# Tuning a minibinder against a lamiid histone-lysine N-methyltransferase

A phenylalanine in a loop was the most distinctive residue of this site, an aromatic ring beside several leucines, with acidic and polar residues nearby. The target was a histone-lysine N-methyltransferase from lamiids, possibly just one domain of it, and the binder was a 93-residue miniprotein.

Target sequence: MPRGRPRKPRLTRMDAAVDAMAKLGFPEEKVRKIVKELLKEYGGNEGWPFIEDNSYTELLEALLRDAEENTQLKTVEDENQLKPQDM

Starting binder: MKKKKKESKEKILKKLFSKFKKFLKVAKRLAKFLLKTNSPKEVIKKLNALRESEKERIKKKAKKYKISKEIYEMLKYLLEDFFANLILEVKSQ

Backbone model:
């Protein structure tokens, strides 16, 4: 049955994941990117139970790994800039 | 008959504890990461929300798999003890 007349928007699994991670401070675009990567790794939509299980622990770990890599890159750049700043 | 029940129960418990341990490790990584850009007060607020979510998950799993009251209470104690210590570490920052 095609959609009749929806009364209000429905939350998708992606929307729910985005909302859960936003409460922990992760931006929507990062969450969407990481979820897509995890689904690809897990073999498509079959991966949603693994993402959703355990309070989104696998998603959270992946978000932390991505953010830690970017923070490490920024930290190295900041240390180099601190050198000239001491002058 | 008794073969089936023993094996299924032990595997379920192993998975539950393994996932619980991973959750605790990830919660600690989250706290350290959040402290880089958030006040300790804000980090504690997020950790409390995370603890409550895991409490509900443990309760649902214990009900679904008919886990003994003793094991359920032990998981609750371990969760509360871990988060109490983690919150103290965050406050010391």
């Amino acid at each position: 049955m095609p959609r009749g007349r929806p009364r209000k928007p429905r939350l998708t699994r992606m929307d729910a994941a985005v909302d859960a991670m936003a409460k922990l401070g992760f931006p929507e675009e990062k969450v969407r990117k990481i979820v897509k990567e995890l689904l690809k790794e897990y073999g498509g939509n079959e991966g949603w139970p693994f993402i959703e299980d355990n309070s989104y622990t696998e998603l959270l770990e992946a978000l932390l790994r991505d953010a830690e890599e970017n923070t490490q890159l920024k930290t190295v750049e900041d240390e180099n800039q601190l050198k000239p700043q001491d002058m | 008959m008794k073969k089936k029940k023993k094996e299924s129960k032990e595997k379920i418990l192993k998975k539950l504890f393994s996932k619980f341990k991973k959750f605790l490790k990830v919660a600690k990584r989250l706290a350290k990461f959040l402290l880089k850009t958030n006040s300790p007060k804000e980090v504690i607020k997020k950790l409390n929300a995370l603890r409550e979510s895991e409490k509900e998950r443990i309760k649902k799993k214990a009900k679904k798999y008919k886990i003994s009251k003793e094991i359920y209470e032990m998981l609750k104690y371990l969760l509360e003890d871990f988060f109490a210590n983690l919150i103290l570490e965050v406050k010391s920052q």

All structures and binding effects here were computed, not measured, and may be mistaken. Each mutant was compared with the parent sequence, meaning the best design up to that point. Mutations always refer to the binder.

## 1. K36R

Binder Lys36, on helix 1, had no steady contact with the target. Arginine was predicted to be tolerated, with no real gain, and the parent sequence stayed. It only grazed target Thr71, suggesting a peripheral position.

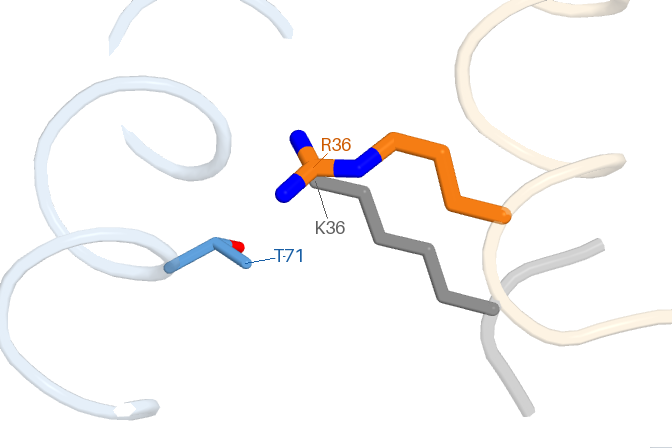
K36R near target Thr71, with the old side chain in gray, the new one in orange and target residues in blue. Here and below, any dashes link polar atoms that lie close in one sampled model; only those that persist from model to model count as bonds in the text.

## 2. L34I

Binder Leu34, on helix 1, lightly brushed target Leu24. Computed binding went down with isoleucine, so leucine stayed. The contact remained just as light and did not explain the loss, though a β-branched side chain may have suited the helix less well.

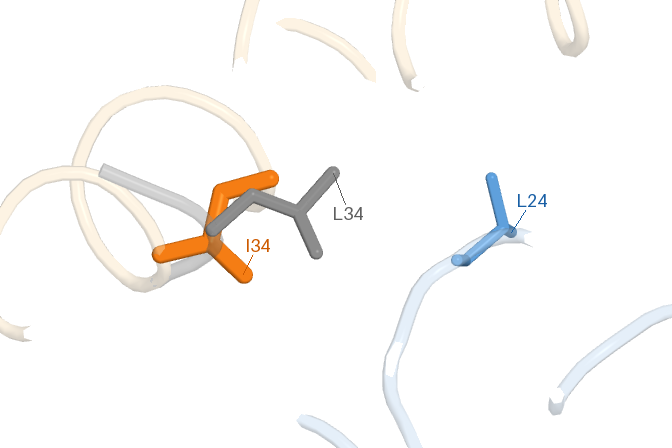
L34I beside target Leu24.

## 3. K19N/K46H

On binder helix 1, Lys19 formed a salt bridge with target Asp53 and lay against Asn54, with a backbone hydrogen bond to it. Binder Lys46, on helix 2, rested on target Leu24. The pair was predicted to be damaging and was dropped. Asn19 kept only the backbone bond, while His46 still met Leu24. The missing salt bridge was a plausible cause, but either mutation could have contributed.

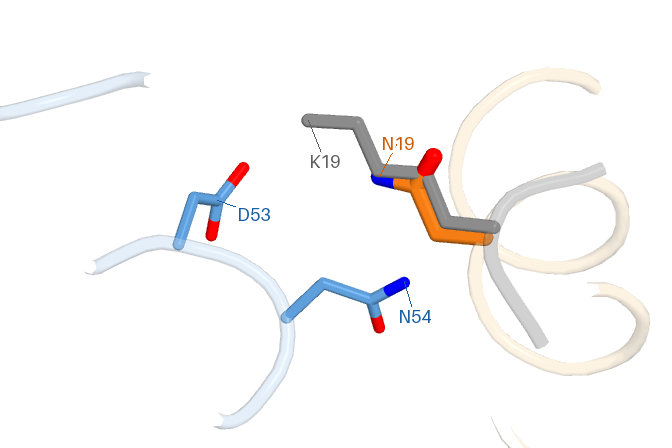
K19N with target Asp53 and Asn54.

## 4. F33L

Binder Phe33, on helix 1, nestled against target Phe26, Leu64 and Ala67. Leucine brought a large predicted loss and was rejected. The mutant could not be placed reliably on the target, perhaps because this hydrophobic patch needed the reach and flat face of a ring.

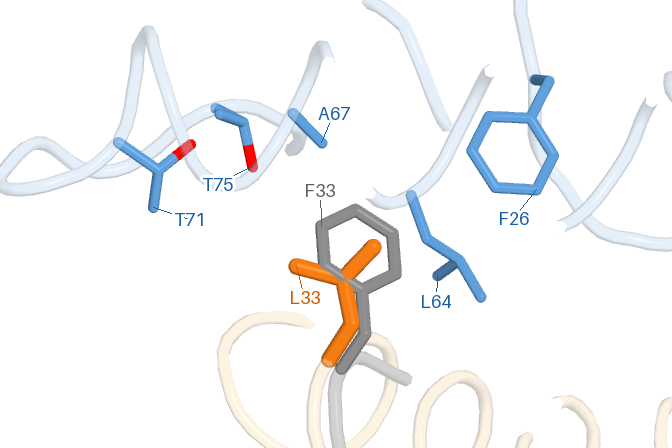
F33L with target Phe26, Leu64 and Ala67.

## 5. F33Y/V43A

Binder Phe33 covered that same patch, while Val43, on helix 2, had no lasting target contact. This mutant was predicted to be advantageous and became the parent sequence.

Tyr33 retained the ring's contacts, and Ala43 stayed off the interface. Elsewhere, binder Leu50 settled onto target Leu24, and binder Lys22 stopped leaning on target Glu58. A small repacking may have helped, but neither mutation could be credited alone.

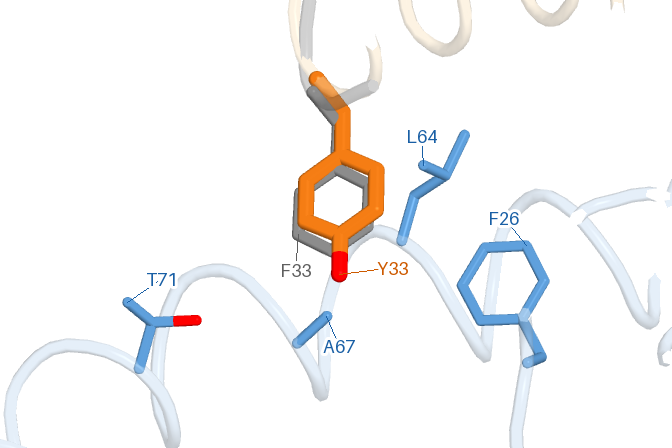
F33Y with target Phe26, Leu64 and Ala67.

## 6. R29Y

Binder Arg29, on helix 1, formed salt bridges with target Glu61 and Glu68 and lay across Leu64, close to the like-charged Arg65. Tyrosine was predicted to destabilize the complex and was not kept. It merely skimmed Leu64, and binder Leu50 lost touch with target Leu24. Losing the salt bridges probably outweighed any relief from repulsion.

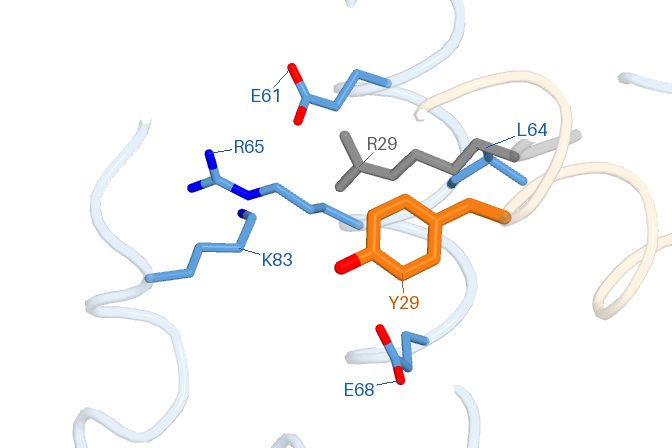
R29Y among target Glu61, Leu64, Arg65 and Glu68.

## 7. F23Y/V26K

On binder helix 1, Phe23 rested against target Ser55, and Val26 fitted among target Thr57, Leu60 and Glu61. The combination was computed to be highly unfavorable and was discarded. No dependable binding mode emerged. A long, charged lysine may have crowded the valine's niche, although the added hydroxyl at 23 could also have interfered.

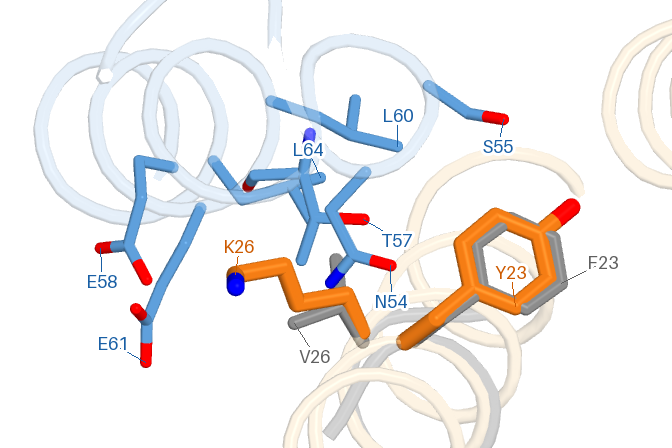
F23Y/V26K overlaid on the earlier design's pose, with target Ser55, Thr57, Leu60 and Glu61.

## 8. K46E

Binder Lys46 lay against target Leu24. With its charge reversed, computed binding fell sharply, and lysine stayed. Glu46 still touched Leu24, but binder Leu50 no longer did, while binder Lys22 regained its packing against target Glu58. Leu24 sat at the end of a target helix, where exposed backbone carbonyls may have favored a positive neighbor over a negative one.

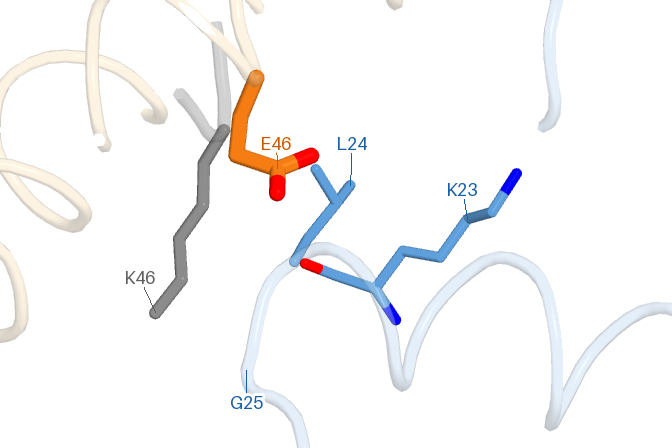
K46E beside target Lys23, Leu24 and Gly25.

## 9. F20V/R29Q

Binder Phe20, on helix 1, only grazed target Asn54, whereas Arg29 bridged target Glu61 and Glu68. The result was a predicted loss, leaving the parent sequence unchanged. Val20 had no steady contact, and Gln29 just brushed Leu64. As with tyrosine, a neutral residue at 29 gave up the salt bridges, a likely cost, though F20V may have added to it.

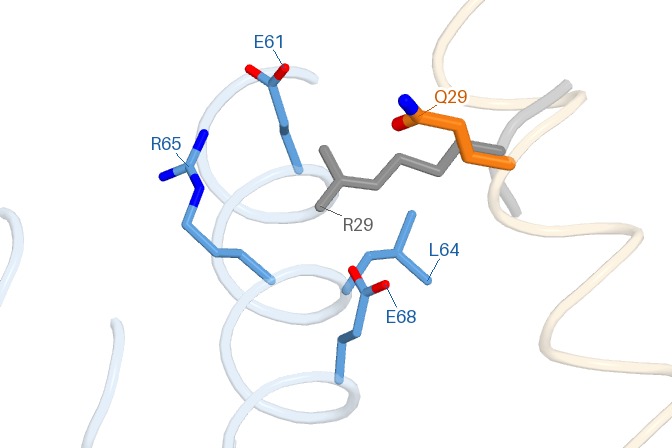
R29Q among target Glu61, Leu64, Arg65 and Glu68.

## 10. F23D/K46E

Binder Phe23 sat against target Ser55, and binder Lys46 against target Leu24. Making both acidic was predicted to be severely damaging, and neither was kept. The model found no convincing arrangement for the complex. K46E had already caused a large predicted loss alone, so this said little about Asp23.

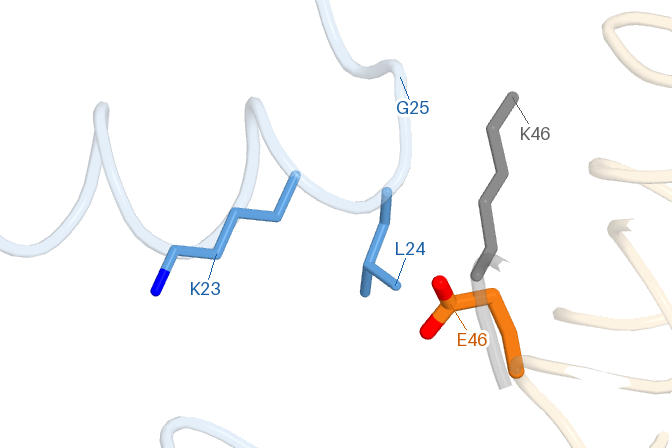
K46E near target Lys23, Leu24 and Gly25.

## 11. Y33W

Binder Tyr33 covered target Phe26, Leu64 and Ala67. Computed binding was essentially unchanged with tryptophan, so tyrosine stayed. The indole met the same residues, suggesting that the patch accepted various aromatic rings without rewarding extra size.

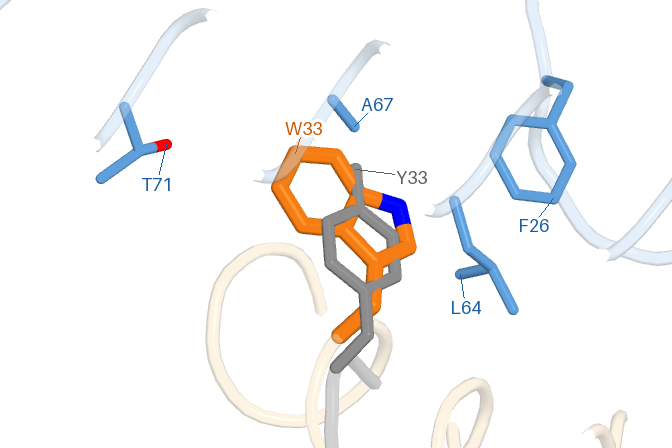
Y33W against target Phe26, Leu64 and Ala67.

## 12. F23E/E54D

Binder Phe23 leaned on target Ser55, and binder Glu54, on helix 2, hydrogen-bonded to that serine. The mutant was predicted to destabilize the complex greatly and was set aside. Glu23 lay against target Asn54 and Thr57 instead, and the shorter Asp54 hardly reached Ser55. Losing both holds on the serine, or adding negative charge to an acidic region, could have been responsible.

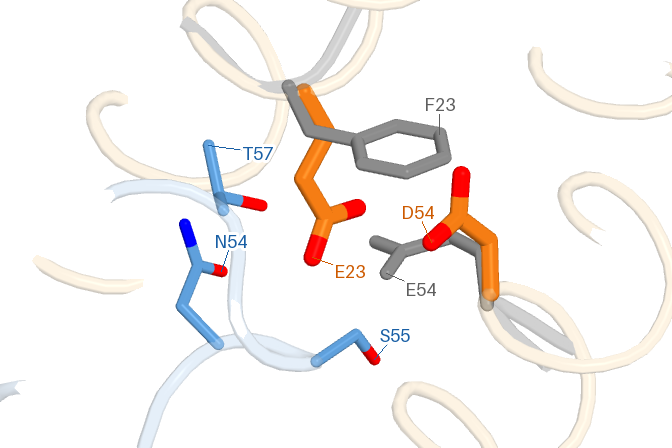
F23E/E54D with target Asn54, Ser55 and Thr57, the old binder overlaid on the new pose.

## 13. R29P

Binder Arg29 paired with target Glu61 and Glu68 from within helix 1. A large predicted loss followed, and proline was rejected. The binder's position on the target became uncertain. Besides removing the charge, proline probably disrupted the helix carrying much of the interface.

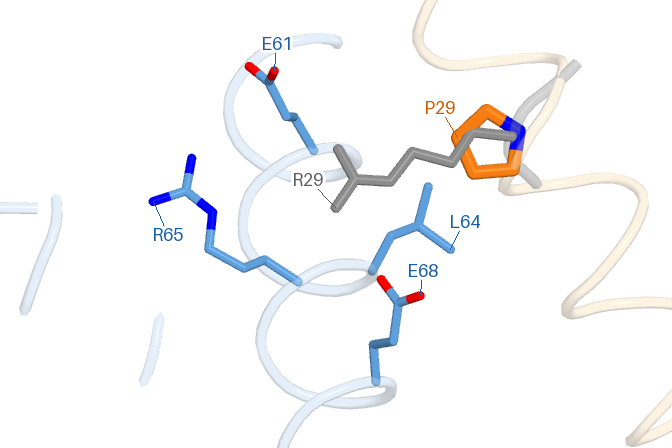
R29P near target Glu61, Leu64, Arg65 and Glu68.

## 14. K22L/V26S

Binder Lys22, on helix 1, touched target Thr57 and formed salt bridges with Glu58 and Glu61. Binder Val26 contacted target Thr57, Leu60 and Glu61. Computed binding dropped steeply, and the parent sequence stood.

Leu22 kept only the Thr57 contact. Ser26 lay against Glu61 and hydrogen-bonded to it, but no longer reached Thr57 or Leu60, while binder Lys46 picked up target Gly25. The new hydrogen bond apparently could not replace the lost charge pairing and hydrophobic contact.

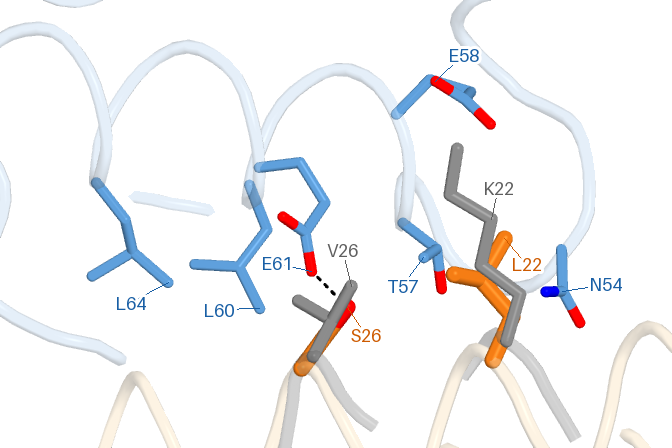
K22L/V26S with target Thr57, Glu58, Leu60 and Glu61.

## 15. A49V/K60R

Neither Ala49 nor Lys60, both on binder helix 2, made steady contact with the target. The pair was predicted to stabilize the complex and was carried forward as the parent sequence. Val49 now reached target Lys23 and Leu24, while Arg60 remained unengaged. Added hydrophobic contact from the valine was the likelier explanation, although it was not tested alone.

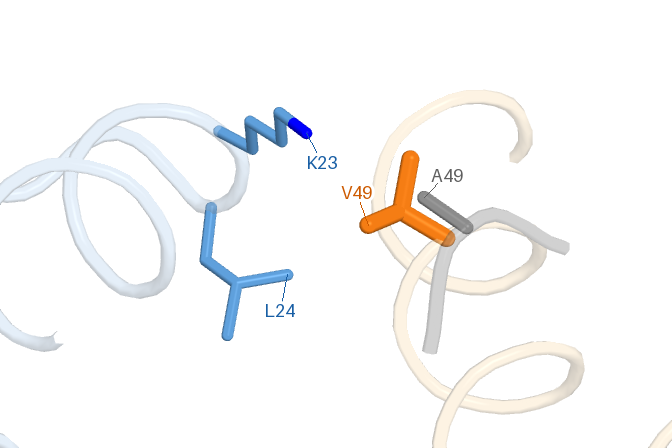
A49V beside target Lys23 and Leu24.

## 16. R29K

In this parent sequence, binder Arg29 still formed salt bridges with target Glu61 and Glu68. Lysine was predicted to be tolerated, with no clear advantage, so arginine remained. Lys29 paired with Glu61 but not Glu68. Together with the earlier substitutions, this suggested that positive charge mattered more than the particular side chain.

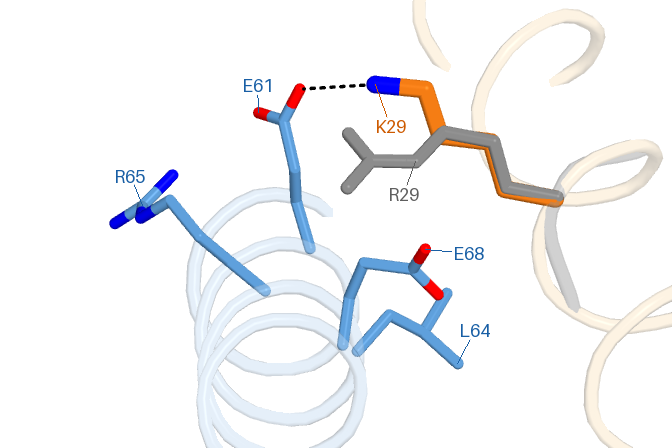
R29K among target Glu61, Leu64, Arg65 and Glu68.

## 17. R29F/L30D

Binder Arg29 bridged target Glu61 and Glu68, and its neighbor Leu30 sat among target Leu24, Phe26, Leu60 and Leu64. These mutations were computed to be strongly unfavorable and were abandoned. No trustworthy complex was obtained. Burying aspartate among hydrophobic residues was probably costly, on top of removing the charge at 29.

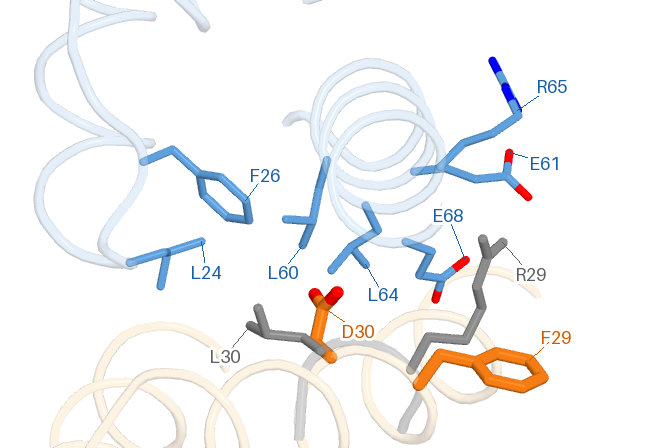
R29F/L30D overlaid on the earlier design's pose, with target Leu24, Phe26, Leu60, Glu61, Leu64 and Glu68.

## 18. L50G

Binder Leu50, on helix 2, pressed against target Leu24 and Leu60. Glycine was predicted to be very damaging, so leucine was retained. Gly50 kept only a faint contact with Leu24. It likely left a cavity in the hydrophobic cluster and may also have loosened the helix.

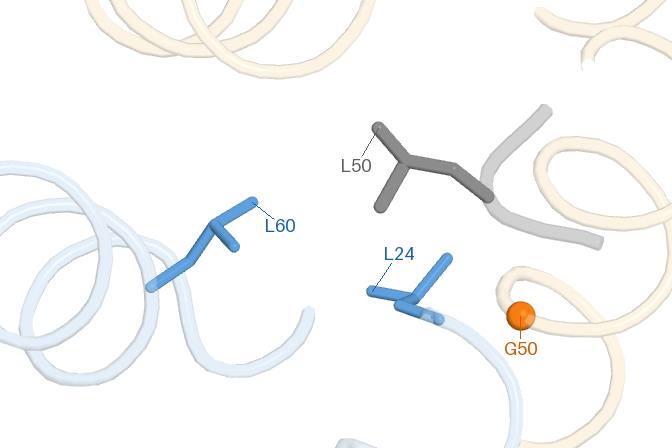
L50G with target Leu24 and Leu60.

## 19. R57W

Binder Arg57, on helix 2, hydrogen-bonded to target Asn54 and lay against Asn54 and Ser55. Tryptophan gave a large predicted gain, and the mutant became the parent sequence.

Trp57 rested on Asn54 and hydrogen-bonded to target Asp53. Binder Ser53 gained a hydrogen bond to target Ser55, and binder Glu54 added a backbone one, although binder Lys19 no longer packed against target Asn54. The rigid indole, offering both a broad face and a hydrogen-bond donor, may have seated helix 2 more snugly on this loop.

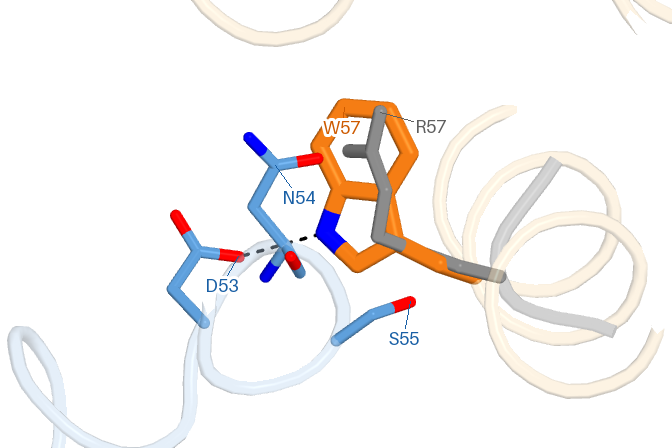
R57W with target Asp53, Asn54 and Ser55.

## What the predictions favored

The best design was mutant 19, carrying F33Y/V43A/A49V/R57W/K60R. Its modelled interface was confident, and its predicted binding was far better than that of the starting design.

Final binder: MKKKKKESKEKILKKLFSKFKKFLKVAKRLAKYLLKTNSPKEAIKKLNVLRESEKEWIKRKAKKYKISKEIYEMLKYLLEDFFANLILEVKSQ

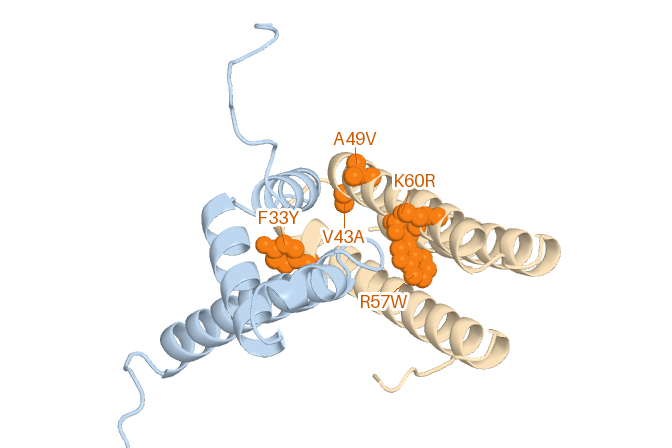
The final complex, with the target in pale blue, the binder in pale orange and side chains that differ from the start as orange spheres.

The predictions favored hydrophobic cover over target Leu24, Phe26, Leu60 and Leu64. Binder Val26, Leu30, Val49 and Leu50 supplied it, along with an aromatic ring at 33, where tyrosine and tryptophan did about equally well.

Around that core, they favored positive binder residues: arginine or lysine at 29 facing target Glu61, and lysine at 46 beside target Leu24. Binder Lys22 paired with target Glu58 and Glu61, and binder Lys19 and Lys61 with target Asp53, although these were never tested singly. The target loop from Asp53 to Ser55 was best served by binder Trp57, with Phe23 resting against it and Ser53 and Glu54 providing hydrogen bonds.

The changes to avoid in the binder, by these predictions, were leucine at 33, isoleucine at 34, an acid at 46, glycine at 50, and uncharged residues at 29, especially proline. Polar or charged replacements at 23, 26 and 30 also looked risky, though that evidence came only from double mutants.